Researcher: The target is a DUF928 domain-containing protein from Nostocaceae.

Target sequence: MLNSQQLIGLMTMGLFLIGTQPTIAQSTANTPTPTNHLKLQRIVFQAPPKDDKPKSTSSGGSRSNLQCPQDATSTTTSSNQIPIMSLVPPDSNYGLTTAEHPTFLVYLPQTSAKQLVLSLITEDNQLHSQTLIPIKGEPGIISIKSADSSPPLKVGKNYQWGLMLICGEKPSPNDPVITSWVRRVVLPQLQSQHKTTLEQTDAYSEQGIWYDAVITLAQIRNTQPNNQDIANIWTDFLKSAGLEAIATQPVRL

Starting minibinder sequence: EYEPLSDETLKQMDSDEGRMLVFMVRGIYDVYTAAPDGSEDKKEYYELLQDGDEKVKKYLERKAAQ

Predicted starting complex, target first:
Amino acid sequence: MLNSQQLIGLMTMGLFLIGTQPTIAQSTANTPTPTNHLKLQRIVFQAPPKDDKPKSTSSGGSRSNLQCPQDATSTTTSSNQIPIMSLVPPDSNYGLTTAEHPTFLVYLPQTSAKQLVLSLITEDNQLHSQTLIPIKGEPGIISIKSADSSPPLKVGKNYQWGLMLICGEKPSPNDPVITSWVRRVVLPQLQSQHKTTLEQTDAYSEQGIWYDAVITLAQIRNTQPNNQDIANIWTDFLKSAGLEAIATQPVRL
Amino acid sequence: EYEPLSDETLKQMDSDEGRMLVFMVRGIYDVYTAAPDGSEDKKEYYELLQDGDEKVKKYLERKAAQ
Repeated sequence: MLNSQQLIGLMTMGLFLIGTQPTIAQSTANTPTPTNHLKLQRIVFQAPPKDDKPKSTSSGGSRSNLQCPQDATSTTTSSNQIPIMSLVPPDSNYGLTTAEHPTFLVYLPQTSAKQLVLSLITEDNQLHSQTLIPIKGEPGIISIKSADSSPPLKVGKNYQWGLMLICGEKPSPNDPVITSWVRRVVLPQLQSQHKTTLEQTDAYSEQGIWYDAVITLAQIRNTQPNNQDIANIWTDFLKSAGLEAIATQPVRL
Repeated sequence: EYEPLSDETLKQMDSDEGRMLVFMVRGIYDVYTAAPDGSEDKKEYYELLQDGDEKVKKYLERKAAQ
């Protein structure tokens, strides 16, 4: 009963509609945030006010001997060798943390040295803690930290931390040392709210909490080594803090 | 036996260079005190401490000349 003419009319209307929808690509016209919040979020470090930092925070930076003597003859392949350096904003050589036992980041170049010593001293030159750290691997950005059994940093106090590169079998007065400064603070209001680690990094960065910001982002970078959006956020973050010289070095946490 | 840097000396080491020297000497002193008495390691650490103290002395001489 419902025969070919009714069906033909129905099919003819269907064919007209089908023939015009190669513009399915049109439905790709969108305003979406492409990589979502990653593309919308660029993290820029906001230096804190310069109150409360020590009067002098430079690492004695005219130190000419920032590598082991035995490394000087074998490591100059690309001419622009980057010496061992702290991942701390170089203008201040100082940073804030909320942690009792903060993690420090350093760039470690190619070296034959097998050990580091991390030392913390108080602002009045009293020893706080000292930790021997074996060197395990390839050049790159590494994390260092005092032993968990060491005393916690006190809120509101400045500490100098330093890293000695032990060039021989035993420590020597000529061994390279780099130093930076840390102050422990308490900032409860933003830290209690955040859900993602990128949002936490941004919160630390906006409040000038350098050590917490940089380690949080480094951990994200380390767990997602092939994520180019994270790599760009990492690189831009380091550049914003004056650390462009090592911004493309591998993270090896 | 090695005499550690006095508190008065440490207070004079208040520049970036001075604090770095203190940092280095203290690292060596800690391994020196932990080394067994009479060991070759303790003798070597003692010599390293003497070298570090000479660097401190030269630092203080430069500071005093300023």

Modeller: Every structure and binding outcome we discuss is a computational prediction, not a measurement.

Researcher: Will the target be bound less tightly after the binder swap I28F?

Modeller: Yes, less tightly, in the prediction. Ile28, on binder helix 2, rests against the target loop of Pro171, Ser172 and Pro173. With phenylalanine, the binder cannot be placed with confidence, perhaps because a rigid ring is too large for that spot. The starting sequence remains the working design.

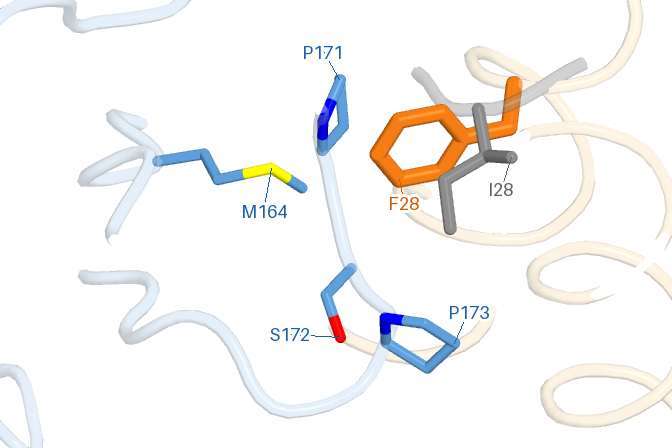
I28F laid onto the earlier pose, with the old side chain gray, the new one orange, and target Met164, Pro171, Ser172 and Pro173 blue. Dashes in these pictures mark polar contacts in a single prediction; the text follows the consensus of the predictions, so the two can differ.

Researcher: Is G52S favourable or unfavourable for binding?

Modeller: Unfavourable, as modelled. Gly52, on binder helix 3, only grazes target Pro173, and serine gives no reliable complex. Glycine may leave room for the target loop to approach, so it stays.

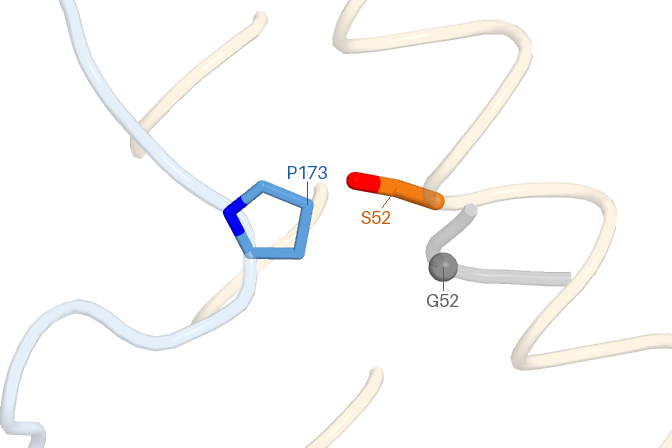
G52S beside target Pro173.

Researcher: Is D41E something I'd regret ordering, binding-wise?

Modeller: Not really; predicted binding is about the same. Asp41, on binder helix 3, lies against target Lys170 and forms a salt bridge with it, whereas glutamate makes no lasting contact. Elsewhere, binder Asp16 gains contact with target Gly60, while binder Arg26 and Lys55 lose their hydrogen bonds to target Asn125 and Asn174, respectively. This particular salt bridge seems dispensable, but with nothing gained overall, the working design keeps Asp41.

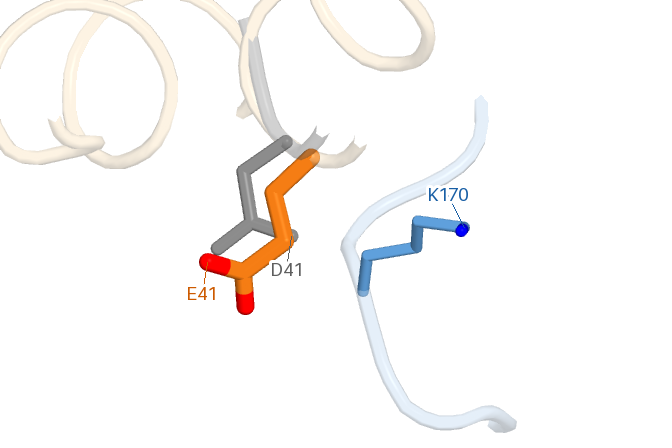
D41E beside target Lys170.

Researcher: Does L10Q favour binding or disfavour it?

Modeller: It is predicted to disfavour it. Leu10, on binder helix 1, hydrogen-bonds through its backbone to target Asn125, and with glutamine the binder's placement becomes uncertain. Glutamine has the same backbone, so that bond doesn't explain the result. Leucine may help hold its own helix in position, and it is retained.

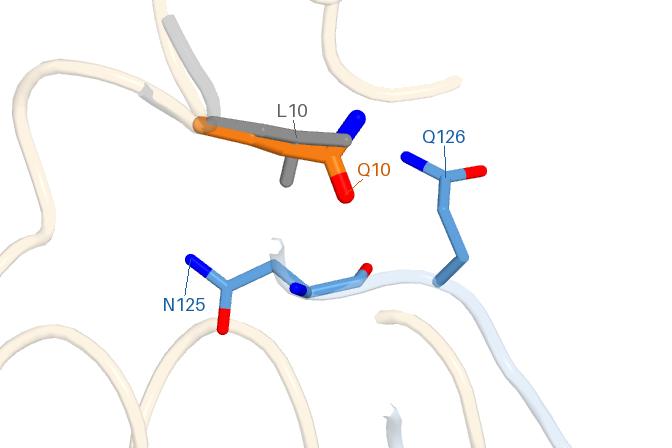
L10Q laid onto the earlier pose, with target Asn125 and Gln126.

Researcher: Will R19V loosen the hold on the target?

Modeller: Yes, weaker binding is expected. Arg19, on binder helix 2, hydrogen-bonds to the backbone of target Thr122 and Glu123, as well as to target Asn125 and Gln160. It also leans on the target's Asn125 and Trp181. Valine yields no dependable pose, probably because it has neither the reach nor the hydrogen-bond donors for that network. Arginine stays.

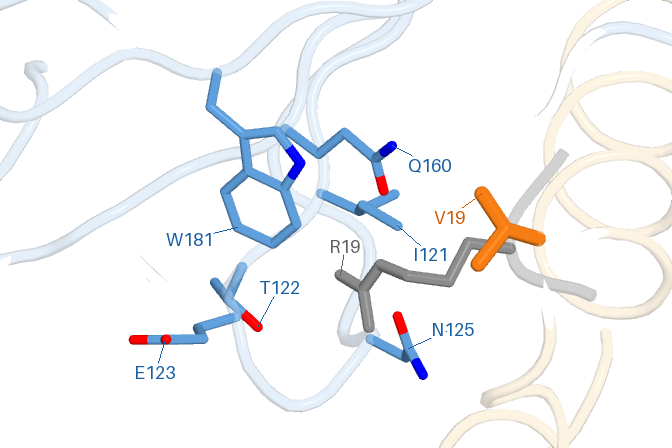
R19V among target Thr122, Glu123, Asn125, Gln160 and Trp181.

Researcher: Tell me whether F23Y is favourable or unfavourable.

Modeller: Unfavourable for predicted binding. Phe23, on binder helix 2, lies across the target's strands at Ser119, Ile121, Trp161, Gly162 and Val177. Tyrosine adds only a hydroxyl, yet no convincing complex emerges. This largely nonpolar patch may have no room or partner for a buried polar group. The swap is dropped.

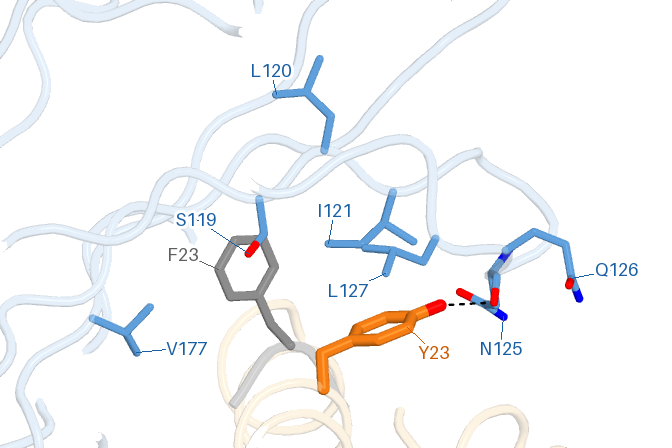
F23Y near target Ser119, Ile121, Asn125, Leu127 and Val177.

Researcher: Would I regret ordering M20K?

Modeller: No, it improves predicted binding. Met20, on binder helix 2, sits against target Arg63 and Val177, while lysine only brushes target Ser59, Val177 and Thr179. Those lighter contacts don't account for the gain. Possibly the site is partly exposed and suits a flexible chain whose charged tip can reach water. M20K enters the working design.

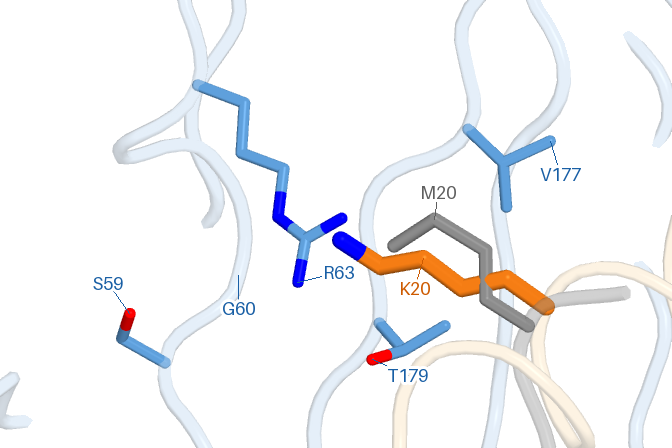
M20K with target Ser59, Arg63, Val177 and Thr179.

Researcher: On that background, does F23K favour binding or disfavour it?

Modeller: It strongly disfavours it in the prediction. Binder Phe23 now covers target Ser119, Ile121, Gln160, Trp161, Gly162 and Thr179, and lysine leaves the docking unresolved. Trading a flat hydrophobic ring for a charge that would have to shed its water is the likely cost. Phe23 stays.

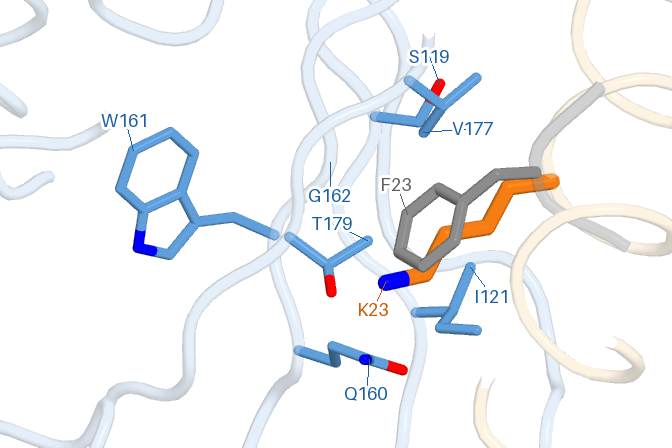
F23K laid onto the earlier pose, with target Ser119, Ile121, Gln160, Trp161, Gly162 and Thr179.

Researcher: Will the target be bound less tightly after D16N?

Modeller: Yes, as computed. Asp16, on binder helix 2, touches target Ser58 and hydrogen-bonds to it. Asparagine keeps this and adds hydrogen bonds to target Ser56 and the Ser58 backbone, so the contacts don't explain the decline. The negative charge may matter, perhaps because aspartate stabilises the start of a helix. The working design keeps it.

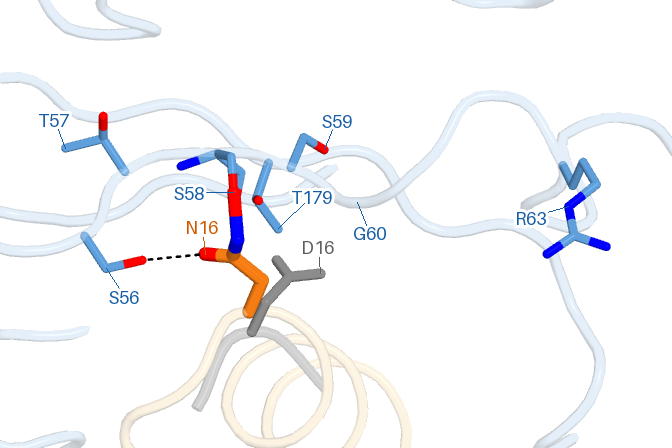
D16N beside target Ser56, Ser58 and Arg63.

Researcher: Is D41I favourable or unfavourable?

Modeller: Unfavourable for modelled binding. Binder Asp41 pairs with target Lys170, and the isoleucine variant has no trustworthy pose. Since glutamate is tolerated in the earlier round without a steady salt bridge, an acidic, water-friendly side chain may matter more than the bridge itself. Asp41 remains.

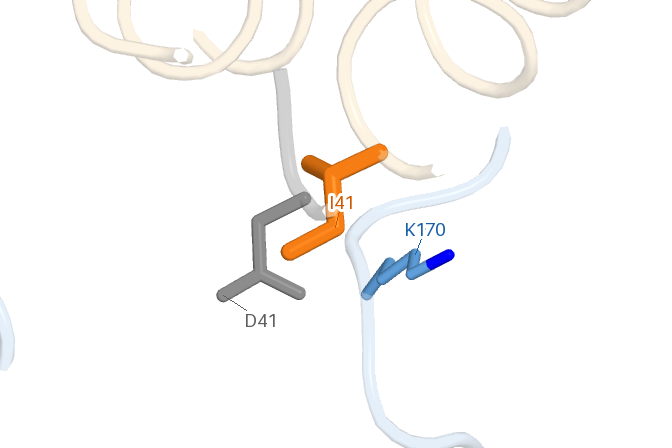
D41I beside target Lys170.

Researcher: Binding-wise, is K20S an order I'd regret?

Modeller: Probably; predicted binding gets worse. Binder Lys20 lightly touches target Ser59, Val177 and Thr179, whereas serine just skims target Arg63. Polarity alone seems insufficient, and lysine's length may help, though such faint contacts are thin evidence. Lys20 is kept.

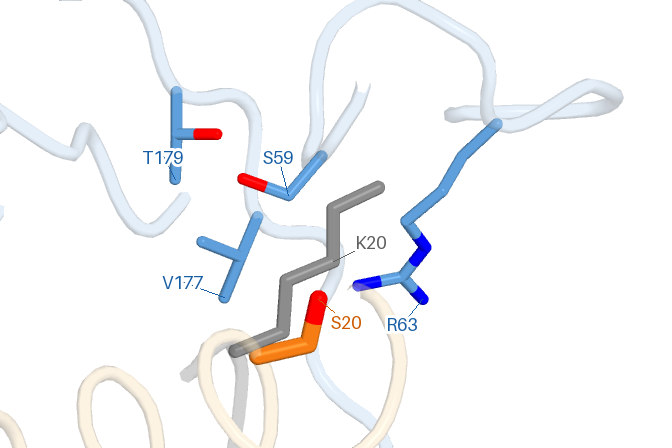
K20S with target Ser59, Arg63, Val177 and Thr179.

Researcher: Does F23P work for binding or against it?

Modeller: Heavily against it, the prediction says. Binder Phe23 spans the target strands around Ile121 and Gly162, and with proline no bound arrangement is credible. Proline removes the ring and also lacks the backbone hydrogen that a helix needs, so it may distort helix 2 as well. The working design is unchanged.

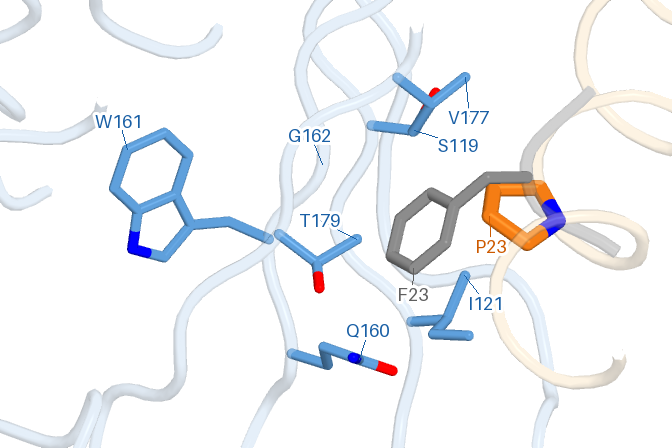
F23P laid onto the earlier pose, with target Ser119, Ile121, Trp161, Gly162 and Thr179.

Researcher: With Lys20 in the binder, will the target be held less tightly after R19V?

Modeller: Yes, far less tightly, as modelled. Binder Arg19 still hydrogen-bonds to target Thr122, Glu123, Asn125 and Gln160, and its packing includes target Ile121 and Trp181. Valine again leaves the complex uncertain. The neighbouring lysine apparently cannot stand in for arginine, which stays.

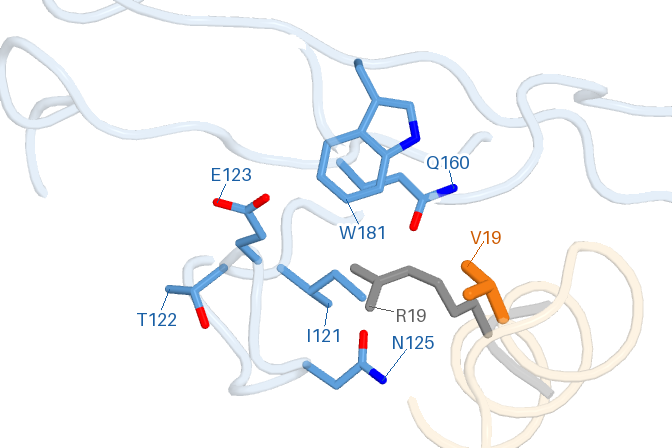
R19V with target Ile121, Thr122, Glu123, Asn125, Gln160 and Trp181.

Researcher: Would you call Y45R favourable or unfavourable?

Modeller: Unfavourable for predicted binding. Tyr45, on binder helix 3, rests against target Lys170, and the arginine variant cannot be docked reliably. A ring can support lysine's hydrocarbon stem, whereas another positive charge would plausibly repel its tip. Tyr45 is retained.

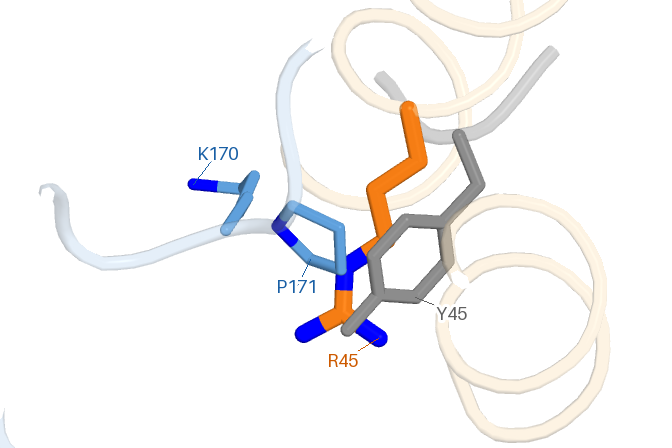
Y45R beside target Lys170 and Pro171.

Researcher: Would I be sorry to have ordered K20F?

Modeller: Probably; computed binding gets much worse. Binder Lys20 sits lightly by target Ser59, Val177 and Thr179, and phenylalanine gives no clear pose. A rigid ring may crowd the site. Lysine outranks methionine, serine and phenylalanine, which suggests a need for length, flexibility and a polar tip together, and it stays.

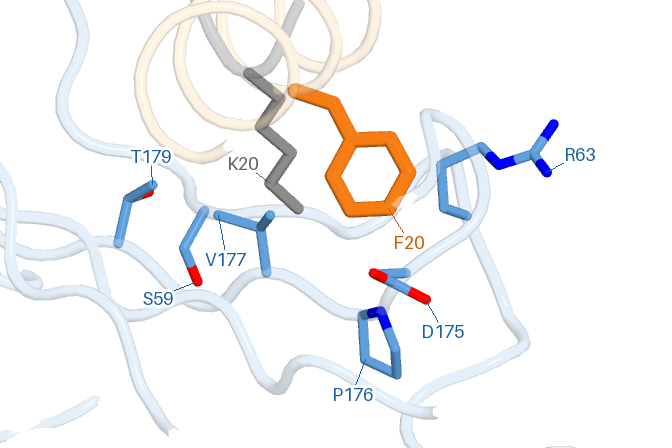
K20F near target Ser59, Arg63, Asp175, Val177 and Thr179.

Researcher: Does D41W favour binding or disfavour it?

Modeller: It disfavours it in the model. Binder Asp41's salt bridge to target Lys170 gives way to a glancing touch from tryptophan, and binder Val22 loses contact with target Asn125. As with isoleucine, a hydrophobic group seems a poor substitute for an acid here. The swap is set aside.

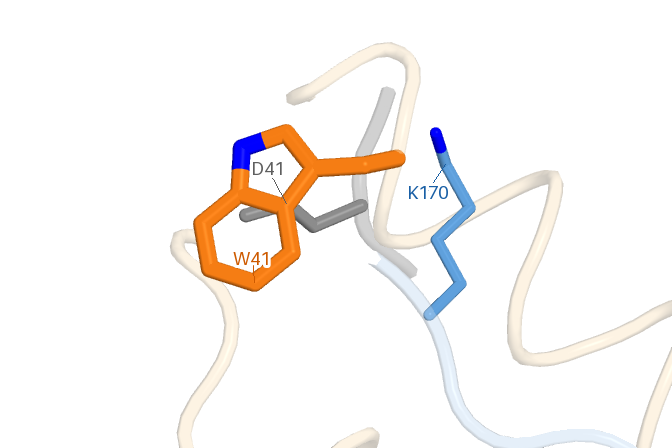
D41W beside target Lys170.

Researcher: Will the target be bound less tightly after D30L?

Modeller: No, it is predicted to be bound far more tightly. On binder helix 2, both Asp30 and its leucine replacement lie against Gln130 on a target strand. Binder Asp7 gains a hydrogen bond to target Gln126. Meanwhile, binder Asp16 and Val22 stop packing against target Ser58 and Asn125, respectively, and binder Asp41 loses its salt bridge to target Lys170.

Those exchanges hardly explain so large a gain. My inference is that leucine is much easier to bury than a charged aspartate beside the target's nonpolar Val117, Leu127 and Leu132. D30L joins M20K in the working design.

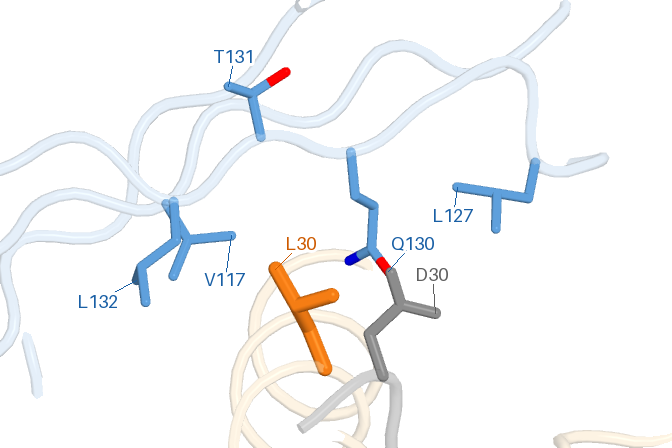
D30L with target Val117, Leu127, Gln130 and Leu132.

Researcher: Is V31F favourable or unfavourable for binding?

Modeller: Favourable, according to the prediction. Val31, on binder helix 2, reaches only target Pro171. Phenylalanine keeps that contact and extends to target Gln115, Val117, Leu132 and Ile166, and the salt bridge from binder Asp41 to target Lys170 returns. The ring appears to fill a mostly hydrophobic space that valine leaves open. V31F is carried forward.

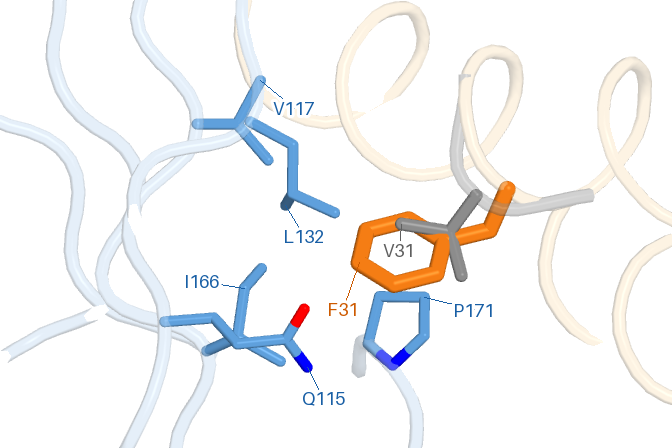
V31F among target Gln115, Val117, Leu132, Ile166 and Pro171.

Researcher: Which design ranks best overall?

Modeller: The one carrying M20K/D30L/V31F. Its predicted binding is far better than the starting design's, and its interface is modelled with confidence.

Its sequence is: EYEPLSDETLKQMDSDEGRKLVFMVRGIYLFYTAAPDGSEDKKEYYELLQDGDEKVKKYLERKAAQ

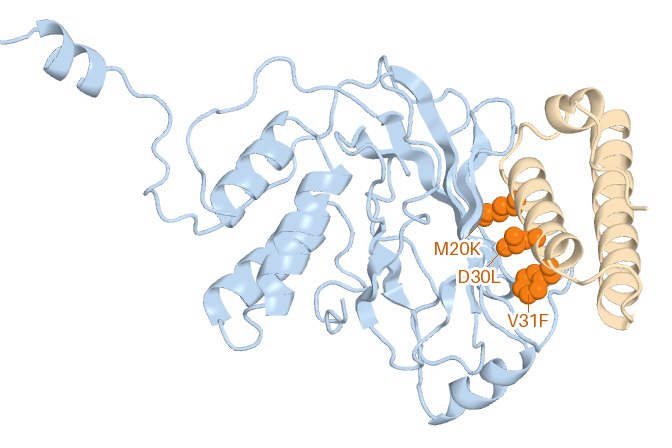
The whole final complex, with the target pale blue, the binder pale orange and the M20K/D30L/V31F side chains as orange spheres.

Researcher: So what does this target want from a binder?

Modeller: The predictions favour a hydrophobic face on binder helix 2, laid across the target's strands. That means binder Phe23 over target Ile121 and Gly162, binder Leu30 against target Val117 and Gln130, and binder Phe31 reaching target Leu132 and Ile166. Beside that face, they favour binder Arg19 for its hydrogen bonds around target Asn125 and Gln160, with a flexible lysine at binder position 20 and aspartate at 16.

Along the target loop from Lys170 to Pro173, the preferred binder residues are isoleucine at 28, an acid at 41, tyrosine at 45 and glycine at 52. Binder Glu44 also forms a salt bridge with target Lys170, although no round tests it.

In the binder, the predictions argue most strongly against valine at 19, a ring at 20, and lysine or proline at 23, where even an added hydroxyl costs something. They also discourage aspartate at 30, glutamine at 10, hydrophobic residues at 41 and arginine at 45. Bulk has to match the site: phenylalanine is favoured at 31, where there seems to be a nonpolar space to fill, and disfavoured just one helical turn away at 28.